# Fitting an antibody to Cupin

An arginine in a loop of our target, Cupin, meets both chains of the starting antibody Fv. Nearby lie a second arginine and a patch of hydrophobic side chains. All structures and outcomes here come from computation, and real binding may differ.

Target: MSDAGPQLRWRDFLMPYTSTPVRLAQVRRDAVSGAVTALVRFPPGWSRDVPVVYAADEQFVLLSGELHMNGTVHRPGVRVTVPGGTARSASSTPCGAVALAWFSSDPNAVRPAGY

Starting design: VH: EVQLQESGPSLVKPSQTLSLTCSVTGDDFIDNPWSWIRKFPGNKLEYMGYIDNEENTDYHPSLKSRISITRDTSKNQYYLQLNSVTTEDTATYYCASDDLDVWGAGTTVTVSS VL: DIVLTQSPATLSVTPGDSVSLSCRASQSVNRNLHWYQQKSHESPRLLIKYASTRESGIPSRFSGSGSGTDFTLSINSVETEDFGMYFCQQYTFFYVTFGGGTKLEIK

Predicted starting complex, target first:
């Protein structure tokens, strides 16, 4: 049997305030804090058009593709930190992307920006 | 097209081990993760756990001490073993795809003396 | 664990009635909430995914709404084949859980 590399449980997951699922593979989860490390595969054309605020701090690095967020085109190899409570403007990825992301707490704790 | 069929005993005595088989046929059965779910009398559904293509498992916390999910890829079969059963384990048992879109027909198991 | 509470437990209706089934989550699941139908002697059938997206082949009389913690499955003009159990189900970063179900039965 050839080595197929690390096997991950990929599943469809709808990120908050979006309409197109991503493919998500959970790498780690802390049951107490809700902190999560995950791989996220964004399909081409994915977007979130509603600005949002996560309670958690996030760090991510792109492994492939590009992600447009907060007026920046993020590219592979650079760690990005987004502090909890920071507004995120519209996000998109015309060509698709794969990211490794860490959230300091439950990433379902998210609300629309403003107010 | 993927098809799932559960098989095993319909009657198991308390304190014994319940053993069920899920047979998978169709296009993409070898490398997919599969789940076990049960439906109790009164129609309550409980997700029991899964096994993936690397044989990693994740089990419902209430079942962790008694449950084992395994597979045999040469036979395209997935197995549920539940130890030390009681009458409260009487249920219809299903295997399903990990996204819970494709379900087997289910097999009813009664735990009774 | 995320607890899903469905209400009512039983709905008795006449074919042609329109109904709404409720599912409430103990904490936000955003839109990662799905609806299943299970008729007598059948396995569960996925109706609605992501709160409101109807599966291919599901009649348009079924619709879903909601986000966060409060969700509704609506059946417009119930048909005789619609009687059975309806379950909500969530899948987020935590364990999969199901609601307790609503039985739709003929009056």
């Amino acid at each position: 049997m050839s080595d197929a590399g690390p096997q991950l449980r990929w599943r469809d997951f709808l990120m908050p305030y979006t309409s197109t699922p991503v493919r998500l593979a959970q790498v780690r989860r802390d049951a107490v804090s809700g902190a999560v490390t995950a791989l996220v595969r964004f399909p081409p054309g994915w977007s979130r058009d509603v600005p949002v605020v996560y309670a958690a701090d996030e760090q991510f690095v792109l492994l492939s593709g590009e992600l447009h967020m907060n007026g920046t085109v993020h590219r592979p190899g650079v760690r990005v930190t987004v502090p909890g409570g920071t507004a995120r403007s519209a996000s998109s990825t015309p060509c698709g992307a794969v990211a490794l992301a860490w959230f300091s707490s439950d990433p379902n704790a998210v609300r629309p920006a403003g107010y | 097209e993927v098809q799932l069929q559960e098989s095993g005993p319909s009657l198991v005595k308390p304190s014994q081990t319940l053993s069920l088989t899920c047979s998978v046929t169709g296009d993409d059965f070898i490398d997919n993760p599969w789940s076990w779910i049960r439906k109790f009398p009164g129609n309550k559904l409980e997700y029991m756990g899964y096994i993936d293509n690397e044989e990693n498992t994740d089990y419902h916390p209430s079942l962790k001490s008694r449950i084992s999910i395994t597979r045999d890829t040469s036979k395209n079969q997935y197995y549920l073993q539940l130890n030390s059963v009681t009458t409260e384990d009487t249920a219809t048992y299903y295997c399903a795809s990990d996204d819970l879109d494709v379900w087997g027909a289910g097999t009813t198991v009664t735990v009774s003396s | 664990d995320i607890v899903l509470t469905q209400s009512p437990a039983t709905l008795s209706v006449t074919p042609g009635d329109s109904v709404s089934l409720s599912c409430r989550a103990s904490q936000s699941v955003n839109r990662n909430l799905h609806w299943y139908q299970q008729k007598s002697h059948e396995s569960p059938r996925l109706l609605i995914k992501y709160a409101s997206t109807r599966e291919s082949g599901i009649p348009s009389r079924f619709s879903g709404s909601g986000s966060g913690t409060d969700f509704t499955l609506s059946i417009n003009s119930v048909e005789t084949e619609d009687f059975g159990m309806y379950f909500c189900q969530q899948y987020t970063f935590f364990y999969v859980t199901f609601g307790g179900g609503t039985k739709l039965e003929i009056k």

Numbering runs sequentially along each chain, without an antibody scheme. Binder residues are marked heavy-chain or light-chain, and all others are the target's. Each step mutates the running best, initially the starting design.

## Light-chain F93S and Y95W

For predicted binding, is this pair an upgrade or a downgrade? A large downgrade.

In CDR-L3, light-chain F93 rests against F13, L24, V36 and P107, while light-chain Y95 only grazes R29. The variant cannot be placed reliably. Serine probably leaves that hydrophobic patch uncovered, though the new tryptophan may also contribute.

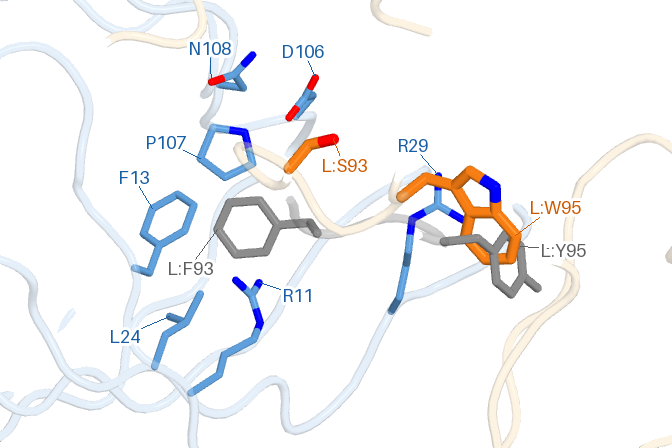
Light-chain F93S and Y95W near target F13, L24 and R29, with old side chains gray, new ones orange and target residues blue. Each close-up shows one of several predicted models, with close polar atoms joined by dashes; the text goes by what most predictions agree on, which may be fewer bonds.

## Heavy-chain N53S, light-chain N30R and R31H

Assume we introduce these three. Is binding predicted to drop? Yes, sharply.

Heavy-chain N53 has no lasting contact. In CDR-L1, light-chain N30 touches P16 and hydrogen-bonds to N108, and light-chain R31 lies against L14. Disturbing both loop residues may explain the loss, but the new pose is too uncertain to tell.

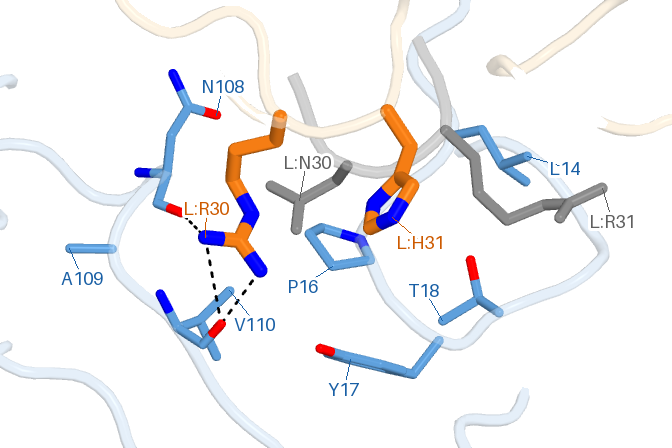
Light-chain N30R and R31H near target L14, P16 and N108.

## Heavy-chain D98E, light-chain N30D and N32H

Would this variant be a stronger or a weaker candidate? Much weaker, the prediction suggests.

Heavy-chain D98, in CDR-H3, forms a salt bridge with R9. Light-chain N32 touches F13 and hydrogen-bonds to the backbone of L14. The mutations lengthen the acid, put a charge beside P16 and swap an amide for a ring. Any could upset the fit, and no dependable pose emerges.

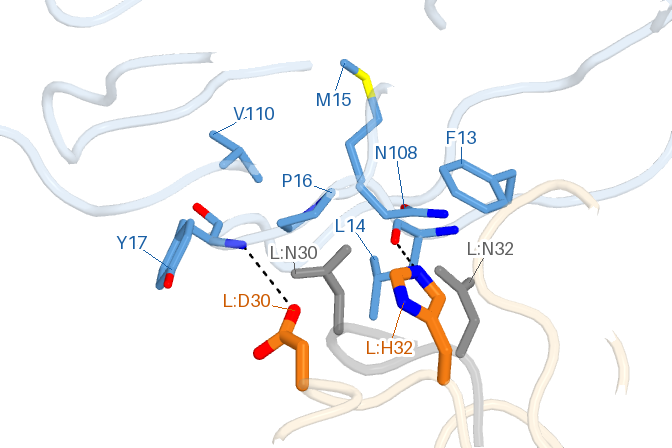
Light-chain N32H and N30D near target F13, L14 and P16.

## Heavy-chain D98Q and light-chain F93T

Is this variant predicted to bind more tightly than the running best? No, far less tightly.

Glutamine lacks the charge that pairs with R9, and threonine is small for the patch around F13 and L24. With the pose unresolved, we cannot divide the blame.

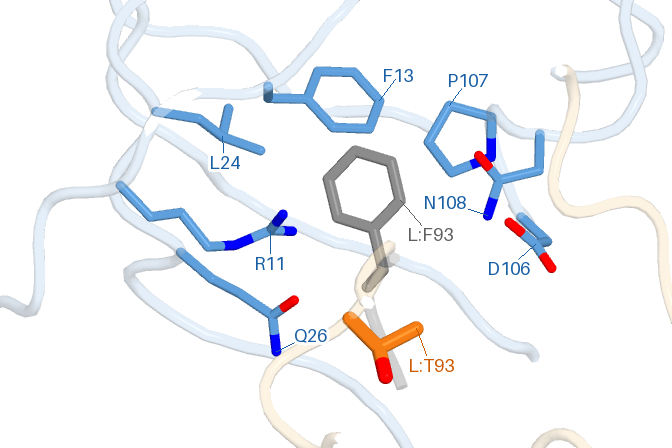
Light-chain F93T near target F13, L24 and P107.

## Heavy-chain D98Y and light-chain R31L

Do we expect an upgrade or a downgrade in binding? A downgrade.

Tyrosine puts a bulky neutral ring where aspartate meets R9. Leucine might seem a natural neighbour for L14, but it has less reach than arginine. The placement is doubtful, so neither effect can be checked.

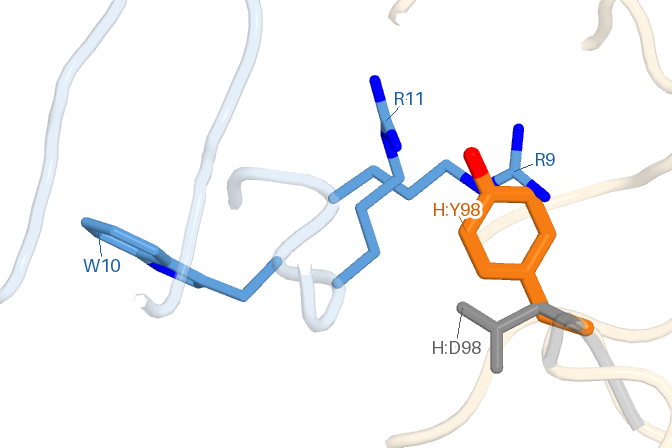
Heavy-chain D98Y near target R9, W10 and R11, with the variant laid onto the earlier pose.

## Light-chain N30S and Y95F

Suppose we make these modest mutations. Is binding predicted to drop? Yes, it is.

Serine may be too short to span P16 and N108 as asparagine does, while phenylalanine removes a hydroxyl from a residue that scarcely reaches R29. Again the docking is uncertain.

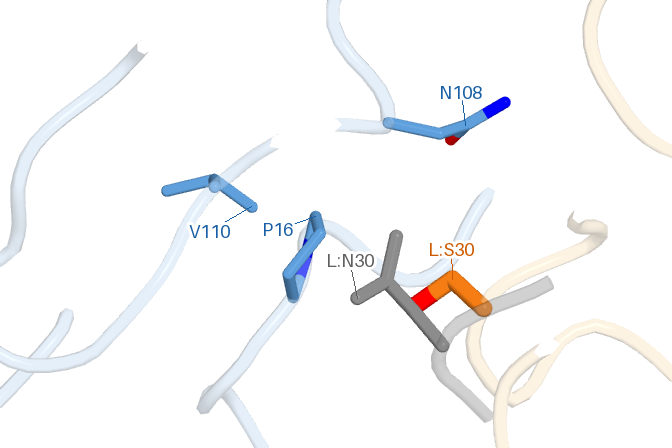
Light-chain N30S near target P16 and N108.

## Light-chain N30L, T92W and F93V

Does the model make this a stronger or a weaker candidate? Far weaker.

Leucine cannot keep the side-chain hydrogen bond to N108. Tryptophan may crowd light-chain position 92, whose backbone bonds to R11, and valine offers the hydrophobic patch less surface than a ring. No trustworthy pose tests these ideas.

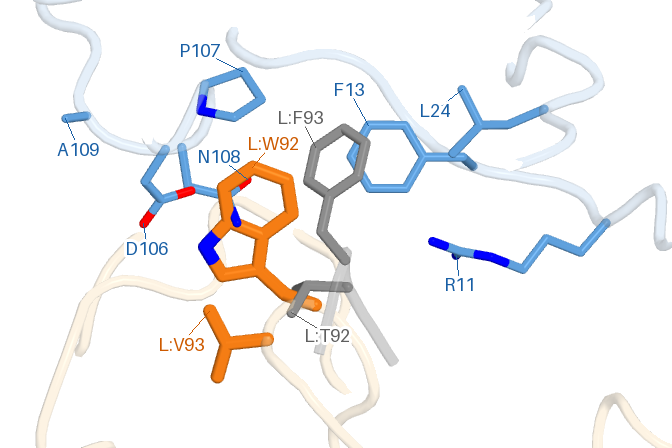
Light-chain F93V and T92W near target R11, F13 and L24, with the variant laid onto the earlier pose.

## Light-chain N30H and N32Y

Is tighter binding expected here? No, much looser binding.

Two rings replace the compact amides that bond to N108 and the L14 backbone. The variant finds no convincing placement, perhaps because CDR-L1 sits too close to the target for that bulk.

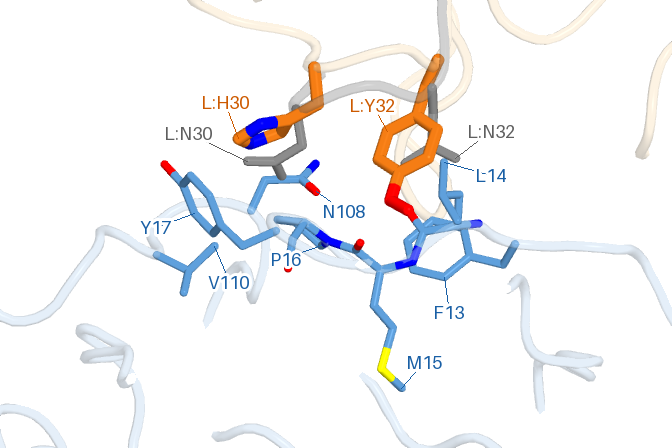
Light-chain N32Y and N30H near target F13, L14 and N108.

## Heavy-chain Y50S and light-chain Y91F

Is this a predicted upgrade or downgrade? A downgrade.

Heavy-chain position 50, in CDR-H2, trades ring contact with R9 for a hydrogen bond. Light-chain F91 still lies against R11 but, lacking the hydroxyl, loses its bond to R9. The pose shifts, and light-chain F94 leaves D106. The new bond apparently does not repay these losses.

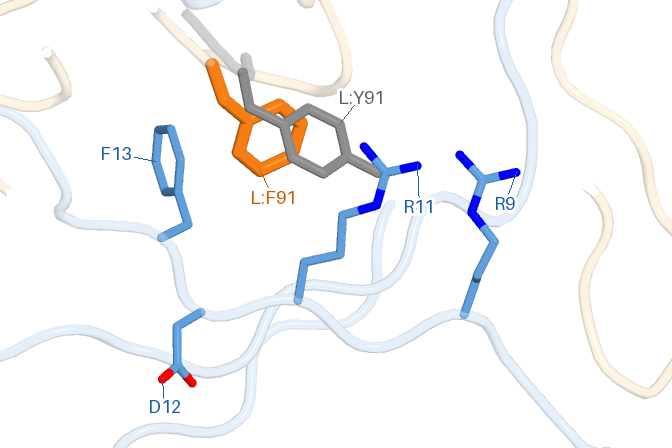
Light-chain Y91F near target R9 and R11.

## Light-chain F93W and V96P

Assume both go in. Is binding predicted to drop? No, it is predicted to rise greatly.

Light-chain W93 keeps F13, L24 and P107, exchanges V36 for A38 and F103, and bonds to R11 through its backbone. Heavy-chain P33 now meets R9, and light-chain R31 bonds to the T18 backbone. The larger ring plausibly fills the patch better. Light-chain position 96 has no stable contact either way, though proline could help by stiffening the loop. This becomes the running best.

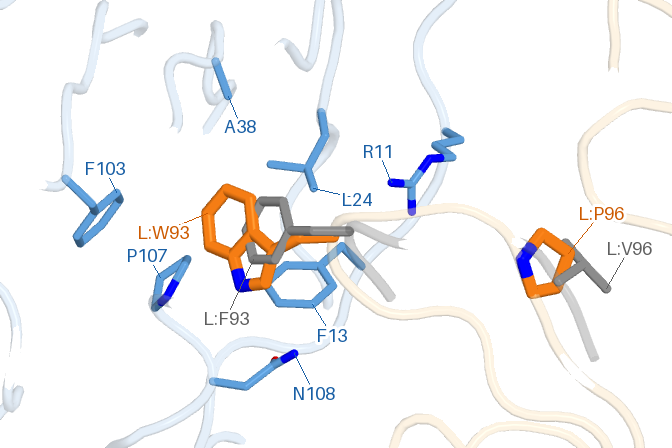
Light-chain F93W and V96P near target F13, L24 and F103.

## Heavy-chain D52N and D98N, light-chain F94D

Would this be a stronger or a weaker candidate? Stronger, by the prediction.

Light-chain F94 lies against R29 and V36; aspartate instead forms a salt bridge with R29 and hydrogen-bonds to Q26, a plausible match for that polar spot. Neither heavy-chain aspartate has a lasting contact in the running best, where the R9 salt bridge has already gone. Heavy-chain N52 now brushes L8, and heavy-chain N98 brushes R9, W10 and R11.

The pose shifts, returning heavy-chain Y50 to R9, drawing light-chain W93 off F103 and bringing heavy-chain D99 near the like-charged D12. Credit cannot be separated, and all three carry forward.

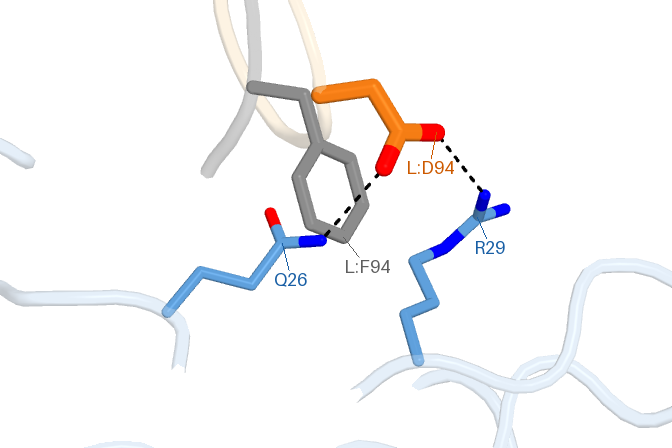
Light-chain F94D near target Q26 and R29, with the old binder laid onto the new pose.

## Heavy-chain N32D and P33A

Is this variant predicted to bind more tightly than the running best? Yes, more tightly.

Neither CDR-H1 position holds the target steadily beforehand. Heavy-chain D32 now forms a salt bridge with R23, a likely source of the gain, while alanine may let the loop adjust without making a steady contact itself. Heavy-chain T57 gains a bond to Q7, and heavy-chain D99 one to the D12 backbone. We keep both mutations.

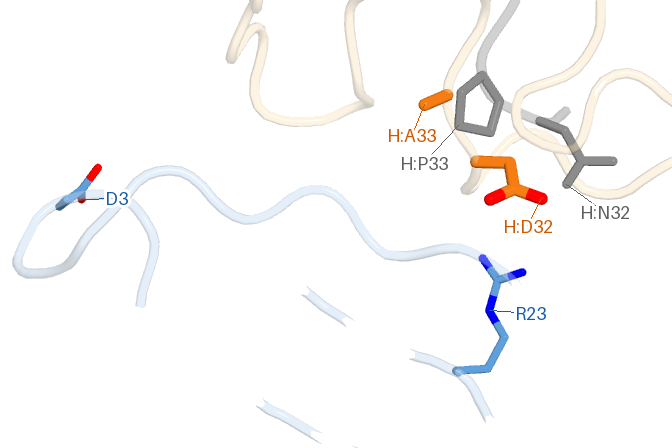
Heavy-chain N32D and P33A near target D3 and R23.

## Heavy-chain D99G, light-chain S28L and T92R

For modelled binding, upgrade or downgrade? A downgrade.

Glycine gives up heavy-chain D99's salt bridge with R23 and its bond to the D12 backbone. Light-chain L28 touches N108 but loses the backbone hydrogen bond made there by serine. Light-chain R92 keeps its bond to R11 and pairs with D106, yet brings positive charge near R29. These costs seem to outweigh the new salt bridge and heavy-chain N98's new bonds to R9.

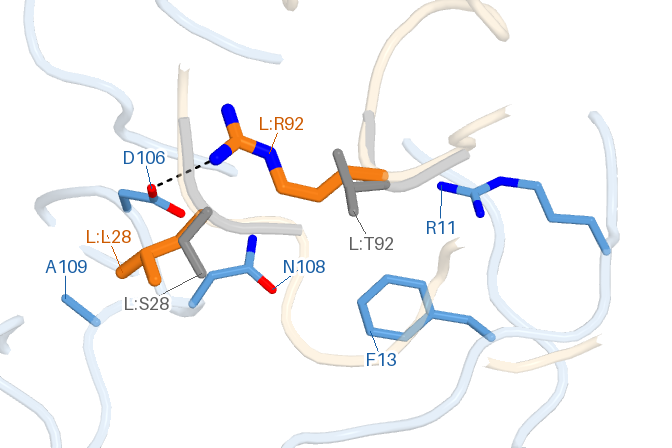
Light-chain T92R and S28L near target R11, D106 and N108.

## Heavy-chain T57S and light-chain T92S

Suppose both threonines lose a methyl group. Is binding predicted to drop? No, it is predicted to rise.

Light-chain S92 retains the backbone bond to R11 and adds a hydrogen bond to N108, while heavy-chain S57 loses its bond to Q7. R9 loses ring contact with heavy-chain Y47 but gains bonds from heavy-chain S35 and N98. This richer polar network may explain the gain, and the pair joins the running best.

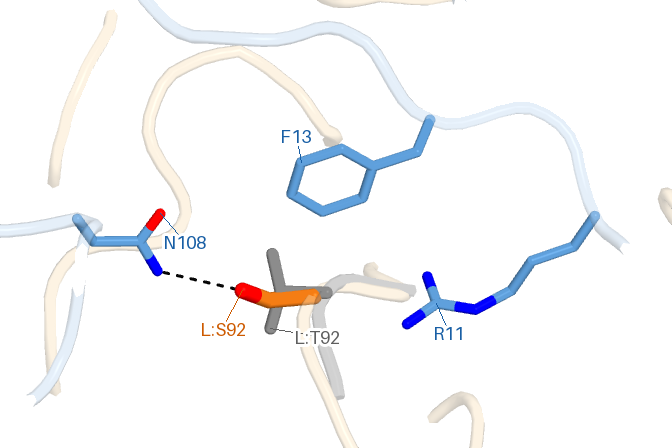
Light-chain T92S near target R11 and N108.

## Light-chain Y50L and W93L

Do two leucines make a stronger or a weaker candidate? A far weaker one, the model suggests.

In CDR-L2, light-chain L50 keeps the tyrosine's contacts with L14 and P21. Light-chain L93 retains F13, R29 and P107 and bonds to Q26 through its backbone, but loses L24 and V36. Heavy-chain D99 also loses its bond to D12. The smaller side chain at light-chain 93 is the likelier cause, though it is not tested alone.

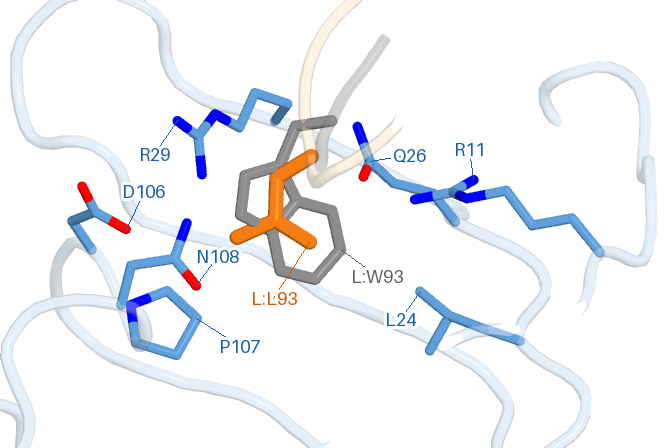
Light-chain W93L near target L24, R29 and P107.

## What Cupin asks of a binder

The best design carries heavy-chain N32D, P33A, D52N, T57S and D98N, with light-chain T92S, F93W, F94D and V96P. Its interface is confidently modelled, and its predicted binding is far better than at the start.

Final design: VH: EVQLQESGPSLVKPSQTLSLTCSVTGDDFIDDAWSWIRKFPGNKLEYMGYINNEENSDYHPSLKSRISITRDTSKNQYYLQLNSVTTEDTATYYCASNDLDVWGAGTTVTVSS VL: DIVLTQSPATLSVTPGDSVSLSCRASQSVNRNLHWYQQKSHESPRLLIKYASTRESGIPSRFSGSGSGTDFTLSINSVETEDFGMYFCQQYSWDYPTFGGGTKLEIK

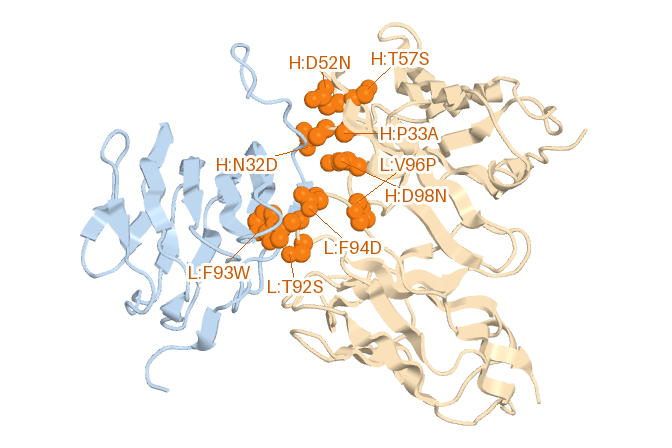
The final complex, with the target pale blue, the binder pale orange and side chains that differ from the start as orange spheres.

The predictions favor a large aromatic at light-chain 93, covering F13, L24, V36 and P107. They favor acids facing the outlying arginines: light-chain D94 at R29, and heavy-chain D32 and D99 at R23. R9 is well served by neutral partners, namely heavy-chain S35, Y47, Y50 and N98 and light-chain Y91, which also holds R11. Compact polar residues suit light-chain 28, 30, 32 and 92, along the stretch from R11 to P16 and beside N108.

Although mutations always come in groups here, the predictions argue against shrinking light-chain 93, replacing the CDR-L1 asparagines, adding bulk or positive charge at light-chain 92, and stripping the tyrosines around R9 of their rings or hydroxyls.